# Reviewing nanobody variants against YbgF

An aspartate on a helix of YbgF, a Tol-pal system protein from Hyphomicrobiales, stands out in this site: a tyrosine, an asparagine and a lysine of the starting nanobody all converge on it. All structures and binding changes here come from computation, not experiment.

Target sequence: MATLPPGGGPKDQYDLGYGYVLRKDYPLAEQTFRDFLRRYPGDRLALDAQYWLGESLFLQKNFREAADAFLVLTQKAGTNPKGADAFLRLGQSLAALNQKDMACASFAQVGARYPRASVNVKQAVEREQKRVHCL

Starting nanobody: EVQLVESGGGLVQPGGSLRLSCAASGFWFDIFYMSWVRQAPGKGLEWVATINPNGGKTDYVDSVKGRFTISRDNAKKSLYLQMNSLRAEDTAVYYCARPLLPNDPSDYRGQGTLVTVSS

The predicted pose of the binder on its target:
């Protein structure tokens, strides 16, 4: 069971999920972060938990659900820099589903909506755009 | 919440023209393919046209090629269908649709707008 005892808090639930990521137990990581988001939707770690939910799904090669999880993250992030990471990962998930034009559109959102995204994220976007043959 | 609202339908004579509009909200419009589908009285849904996210690629069912033009305005989150040289067989309720993301159980069409082509 991926749910902590009632005495644990959001940080403990988050750390449990991340521990499963480190051990590459992505199904348990997925379940643990879903439970986090259900129990603590307003917590300061909620955006990070949403990211790791998507990442756990992606590493399971469950690209359809990964795309959905990252799409949710794009909608919740607002101005938070994780929005840039979310659009990058959404694009990567869509590319894995052979949805090239949608993947390219998602990559383009990073520059359009997060012009101050980190250099690392911007470089990753450029590499992905070249890899999938966007413009 | 995903919302798609069609408008612009009406009664028109054969050979006439109409322009349909679809206002989209609740999702990142400019990431998605968008489509028009239609349902003639007593028939199933028929795909009519599709446009890619940036508007550079379009595709149409053969029966409307050369007569209908799909377009989009991503800034206005709007999809359009210009229908020229209308025929009686084009009579249908027309729906704006967002193609399903894999694993997204989307509500992919609005309530539709009726186009009637009749003398």
């Amino acid at each position: 069971m991926a749910t902590l005892p009632p005495g644990g808090g959001p940080k403990d639930q988050y750390d449990l999920g991340y521990g499963y990521v480190l051990r590459k137990d992505y199904p348990l990581a997925e379940q643990t972060f879903r439970d986090f988001l259900r129990r603590y939707p307003g917590d300061r770690l909620a955006l990070d938990a949403q990211y790791w939910l998507g990442e756990s799904l992606f590493l399971q090669k469950n690209f359809r659900e990964a795309a959905d999880a990252f799409l949710v993250l794009t909608q919740k992030a607002g101005t938070n820099p994780k929005g840039a990471d979310a659009f990058l990962r959404l694009g990567q998930s869509l590319a894995a589903l052979n949805q090239k034009d949608m993947a390219c559109a998602s990559f383009a959102q990073v520059g359009a909506r997060y012009p101050r995204a980190s250099v690392n994220v911007k470089q990753a976007v450029e590499r992905e755009q070249k890899r999938v043959h966007c413009l | 919440e995903v919302q798609l609202v069609e408008s612009g339908g009406g009664l028109v004579q054969p050979g006439g023209s109409l322009r349909l509009s679809c206002a989209a909200s609740g999702f990142w419009f400019d990431i998605f393919y968008m489509s028009w589908v239609r349902q003639a009285p007593g028939k199933g849904l028929e795909w009519v046209a599709t446009i890619n996210p940036n508007g550079g690629k379009t595709d149409y069912v053969d029966s409307v090629k050369g007569r209908f033009t799909i377009s989009r305005d991503n800034a206005k989150k709007s999809l359009y269908l210009q229908m020229n040289s209308l025929r009686a067989e084009d009579t249908a309720v027309y729906y704006c649709a967002r193609p399903l993301l894999p694993n997204d159980p989307s509500d992919y069409r609005g309530q539709g707008t009726l186009v009637t082509v009749s003398s």

Numbering runs sequentially along each chain, without an antibody scheme. The aspartate is target Asp101, and all edits are to the binder.

## Phe32 to Tyr, Pro53 to Ser, Pro102 to Ala

In the starting design, Phe32 of CDR1 rests on target Leu71, Pro53 of CDR2 meets target Asp101, Met102 and Ala105, and Pro102 of CDR3 has no steady partner. The variant is expected to be a much weaker binder. It cannot be placed reliably on the target. Added polarity at two packing positions may be responsible, but no edit is isolated.

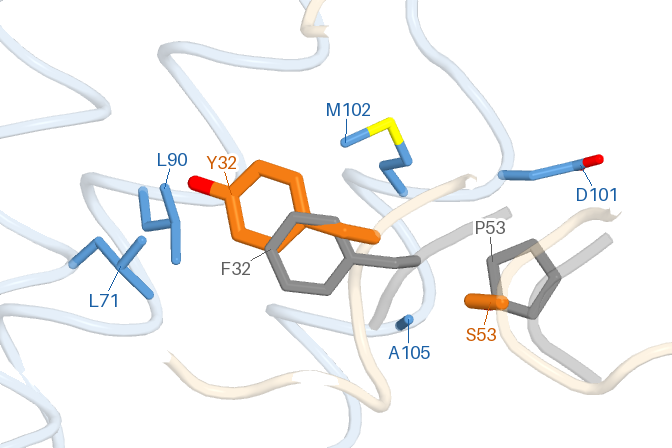
Phe32 to Tyr and Pro53 to Ser, with old side chains gray, new ones orange, and target residues including Leu71, Asp101 and Met102 blue. These views use one predicted model apiece and draw its polar contacts as dashes; the description keeps to bonds found in a majority of the models.

## Asn52 to Asp

Asn52 in CDR2 hydrogen-bonds to target Asp101. With aspartate here, a much weaker binder is expected. The shape hardly changes, but a negative charge replaces a hydrogen-bond donor beside the target's carboxylate, so repulsion is the likely cause.

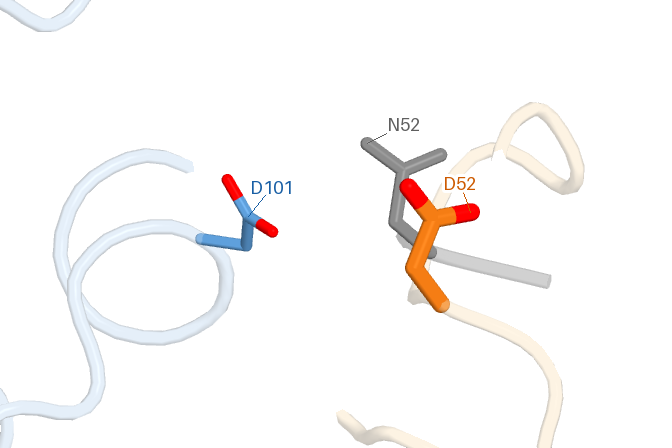
Asn52 to Asp, with target Asp101.

## Trp28 to Ile, Ile31 to Leu, Asn103 to Asp

In CDR1, Trp28 hydrogen-bonds to target Thr74 and lies against it, Gln75, Phe87 and Arg113, while Ile31 contacts target Phe87, Ala105, Ser106 and Gln109. Asn103 in CDR3 has no lasting contact. This combination is expected to be a weaker binder. Ile28 retains only target Phe87, and Leu31 only target Ala105 and Ser106, suggesting that the new side chains cover this helical surface less well.

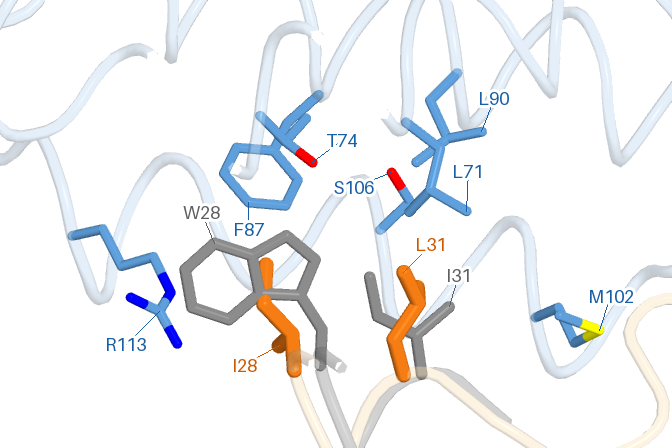
Trp28 to Ile and Ile31 to Leu, with target Thr74, Phe87, Ser106 and Arg113.

## Pro102 to Lys

Pro102 sits in CDR3 without steadily touching the target. The lysine variant is expected to be a stronger binder and replaces the start as the running best. Its backbone hydrogen-bonds to target Gln99. Removing proline frees a backbone NH and relaxes the loop, which may matter more than the added charge.

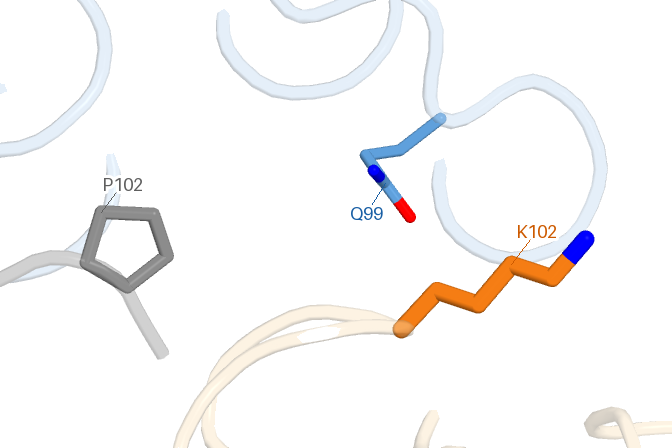
Pro102 to Lys with target Gln99, the old binder overlaid on the new pose.

## Asn52 to Gln

This edit lengthens the amide side chain that hydrogen-bonds to target Asp101. The result is expected to be a weaker binder. Gln52 keeps the bond and packs against the aspartate, but binder Lys57 loses its salt bridge there. The extra methylene probably crowds the groups sharing that carboxylate.

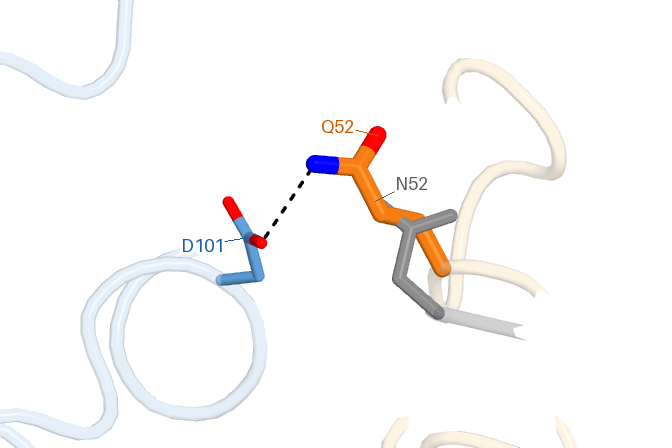
Asn52 to Gln, with target Asp101.

## Asp30 to Tyr, Pro53 to Ala, Leu101 to Asn

Asp30 in CDR1 hydrogen-bonds to target Gln109, Pro53 touches target Asp101 and Met102, and Leu101 in CDR3 leans on target Arg64, Leu97 and Gln99. A much weaker binder is expected, and no dependable pose emerges. The loss could reflect a broken hydrogen bond, reduced nonpolar packing or both.

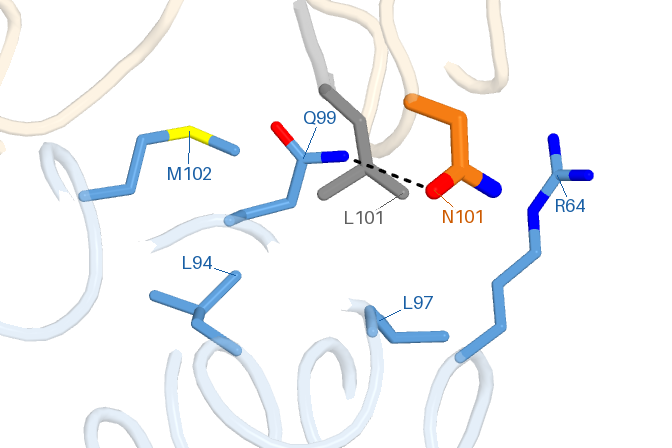
Leu101 to Asn, with target Arg64, Leu97 and Gln99.

## Lys102 to Gln

Lys102 bonds to target Gln99 through its backbone. The variant is expected to bind about as well as the running best, which keeps its lysine. Gln102 only grazes target Arg64, and binder Phe32 loses contact with target Met102. A positive charge therefore seems dispensable at this position.

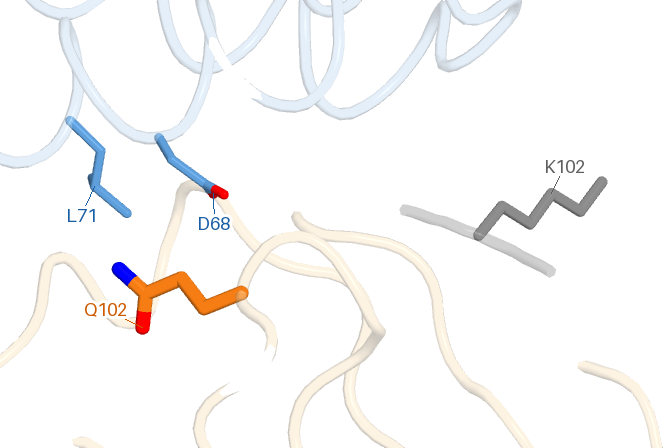
Lys102 to Gln with target Asp68 and Leu71, the old binder overlaid on the new pose.

## Phe32 to Asp

The Phe32 ring lies against target Leu71 and Met102. This edit alone is expected to make a much weaker binder, whose placement is uncertain. Aspartate probably fails to cover these nonpolar side chains, and its charge would be costly to bury.

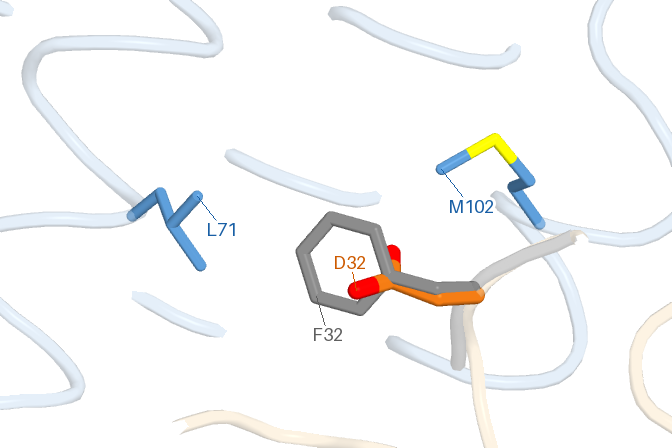
Phe32 to Asp with target Leu71 and Met102, the variant overlaid on the earlier pose.

## Pro53 to Ser, Leu101 to Val, Asp104 to Leu

Pro53 contacts target Asp101 and Met102, Leu101 meets target Arg64, Leu97 and Gln99, and Asp104 in CDR3 forms a salt bridge with target Arg64. Together the edits are expected to give a much weaker binder. With no trustworthy pose, the cause stays open, though smaller side chains at binder positions 53 and 101 could loosen the packing.

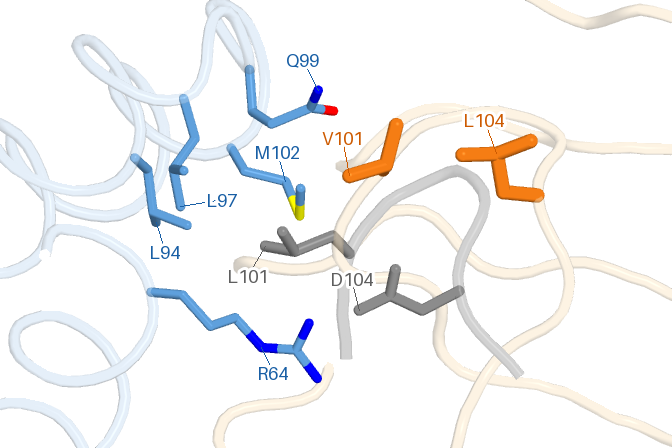
Leu101 to Val and Asp104 to Leu, with target Arg64, Leu97 and Gln99.

## Tyr33 to Leu, Leu100 to His, Asp104 to Asn

Tyr33 in CDR1 hydrogen-bonds to target Asp101 and packs against it and Met102. Leu100 in CDR3 brushes target Arg64, Asp68 and Met102, while Asp104 pairs with target Arg64. Expected to be a stronger binder, this variant becomes the running best.

Leu33 keeps only target Met102, His100 skims target Arg64, and Asn104 has no steady partner. Binder Leu101 gains packing against target Leu71, so CDR3 may settle differently, but with two polar bonds gone the contacts do not readily explain the gain.

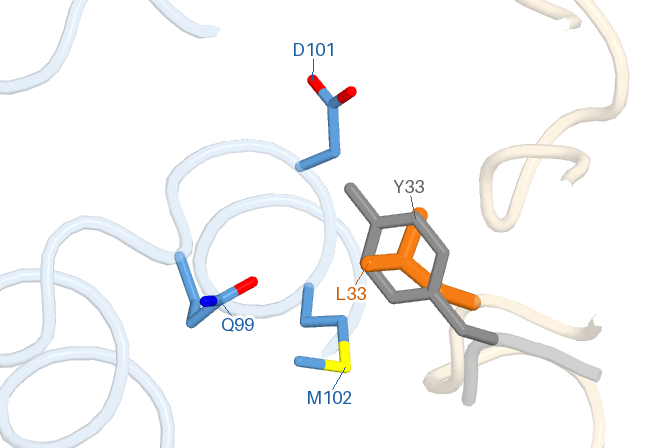
Tyr33 to Leu, with target Gln99, Asp101 and Met102.

## Ile31 to Val, Asn52 to Phe, Lys102 to Ile

Ile31 touches target Phe87, Ala105, Ser106 and Gln109, Asn52 bonds to target Asp101, and Lys102 now forms a salt bridge with target Asp68. The expectation is a much weaker binder, with no reliable pose. A phenyl ring seems ill suited to a spot where even glutamine is unfavorable, although the other edits may contribute.

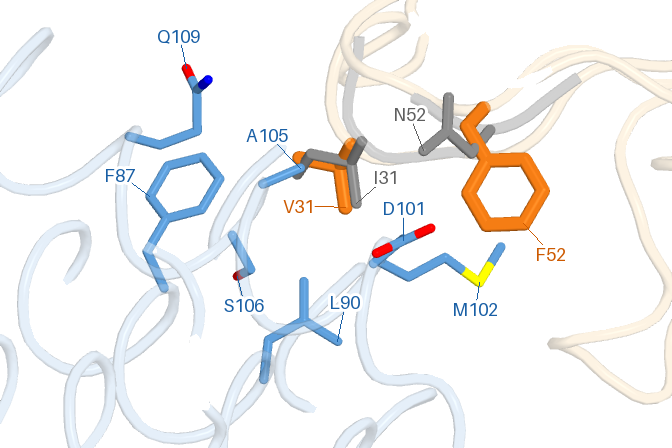
Ile31 to Val and Asn52 to Phe, with target Phe87, Asp101, Ala105 and Gln109.

## Leu33 to Tyr

Leu33 rests on target Met102. Restoring tyrosine is expected to leave binding about the same, so leucine stays. Tyr33 touches the same methionine without regaining its hydrogen bond, and the backbone of binder Leu101 bonds to target Arg64. The earlier gain thus probably owes more to His100, Asn104 or both than to Leu33.

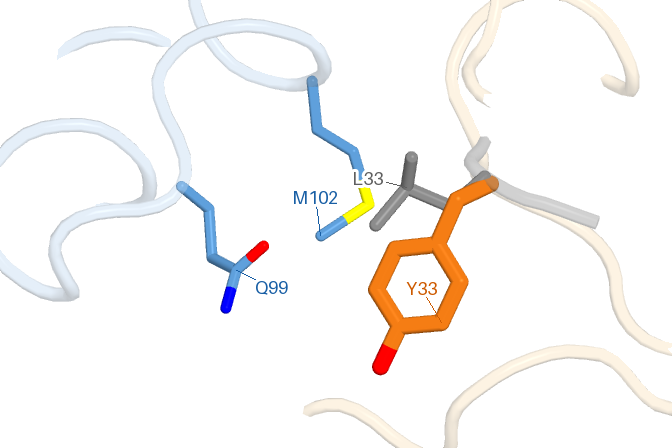
Leu33 to Tyr, with target Gln99 and Met102.

## Trp28 to Ile, His100 to Leu, Asn103 to Asp

Trp28 still bonds to target Thr74 and covers target Gln75, Phe87 and Arg113. His100 lightly touches target Arg64, and Asn103 grazes target Arg64 and Glu65. This variant is expected to be a weaker binder. Ile28 reaches only target Phe87 and Arg113, and binder Ile31 loses that phenylalanine. Leu100 stays marginal, and Asp103 has no steady contact. Losing the broad indole is a plausible cause, but both Ile28 variants also carry Asp103.

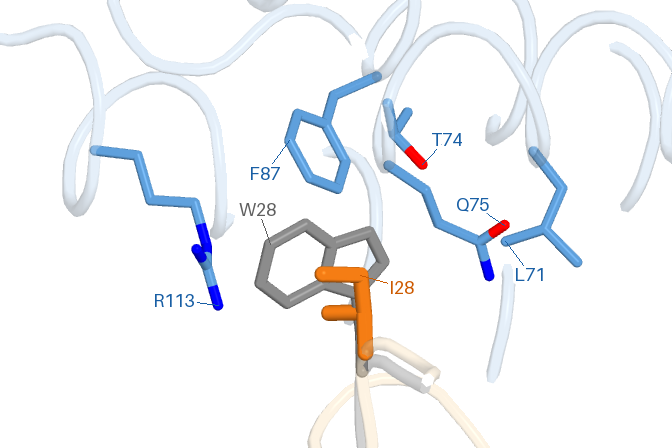
Trp28 to Ile, with target Thr74, Gln75, Phe87 and Arg113.

## Leu33 to Tyr, His100 to Lys, Ser106 to Pro

Leu33 contacts target Met102, His100 skims target Arg64, and binder Ser106 in CDR3 has no stable partner. A stronger binder is expected, and all three edits enter the running best.

Lys100 forms a salt bridge with target Asp68 despite lying near the positive target Arg64, and Tyr33 again hydrogen-bonds to target Asp101. Binder Leu101 trades target Ala67 and Leu71 for Gln99 and Met102, the Lys102 backbone bonds to target Gln99, and binder Asn52 loses its packing against target Asp101. The new salt bridge may help, and Pro106, without steady contact itself, may stiffen the loop, but neither is tested alone.

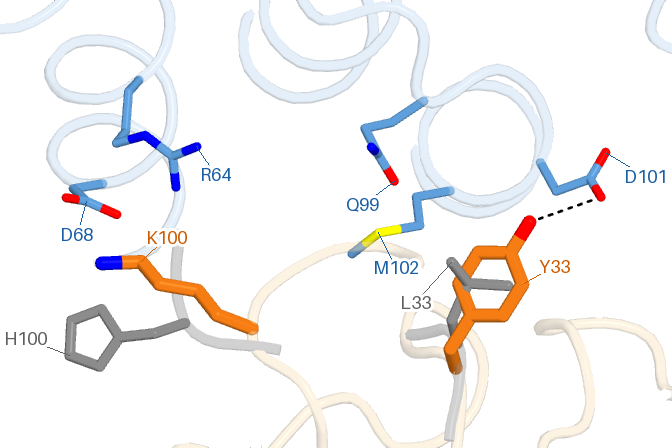
Leu33 to Tyr and His100 to Lys, with target Arg64, Asp68, Asp101 and Met102.

## Asp30 to Gln, Lys57 to Tyr, Leu101 to Thr

Asp30 bonds to target Gln109, Lys57 in CDR2 pairs with target Asp101, and Leu101 lies against target Gln99 and Met102. The variant is expected to be a much weaker binder, and its position on the target is unresolved. Removing a salt bridge while shrinking a nonpolar contact could account for this, though the edits cannot be separated.

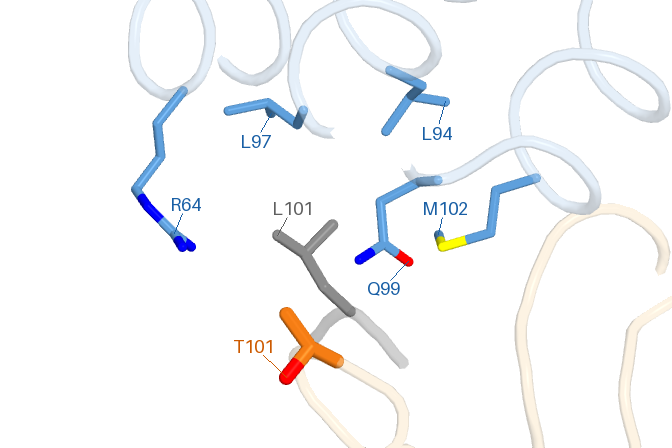
Leu101 to Thr with target Leu97, Gln99 and Met102, the variant overlaid on the earlier pose.

## Leu100 to Lys, Pro102 to Lys, Asp104 to Asn and Ser106 to Pro together

The best design overall differs from the start by these four CDR3 edits. It is expected to be a much stronger binder than the start, and its interface is modelled with confidence.

Final sequence: EVQLVESGGGLVQPGGSLRLSCAASGFWFDIFYMSWVRQAPGKGLEWVATINPNGGKTDYVDSVKGRFTISRDNAKKSLYLQMNSLRAEDTAVYYCARPKLKNNPPDYRGQGTLVTVSS

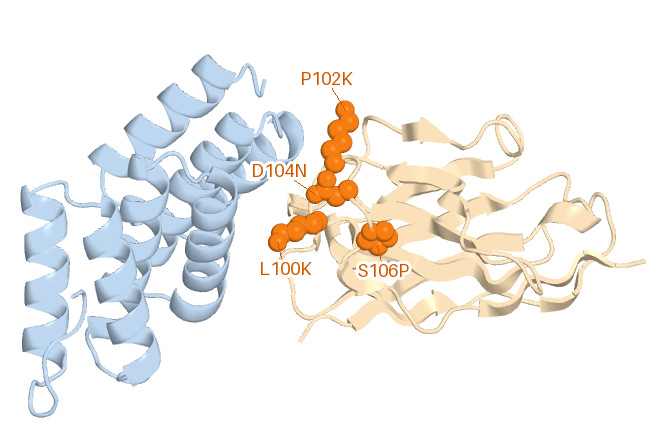
The final complex, with the target pale blue, the binder pale orange and side chains that differ from the start as orange spheres.

## What YbgF wants from a binder

Around target Asp101, the predictions favor a compact, neutral donor at binder position 52, accompanied by the positive Lys57. Asparagine suits, while an acid or a longer amide does not. Binder position 33 accepts tyrosine or leucine against target Met102.

They also favor nonpolar cover for the helices. The clearest case is binder Phe32, where aspartate is best avoided. Binder Trp28 and Ile31 over target Phe87 look worth keeping, as do binder Pro53, Leu101 and the hydrogen-bonding Asp30, though that evidence comes from combined edits.

In CDR3, the predictions prefer lysine or glutamine to proline at position 102. They also favor, as a set, Lys100 facing target Asp68, a neutral Asn104 and Pro106, with no apparent need for a salt bridge to target Arg64.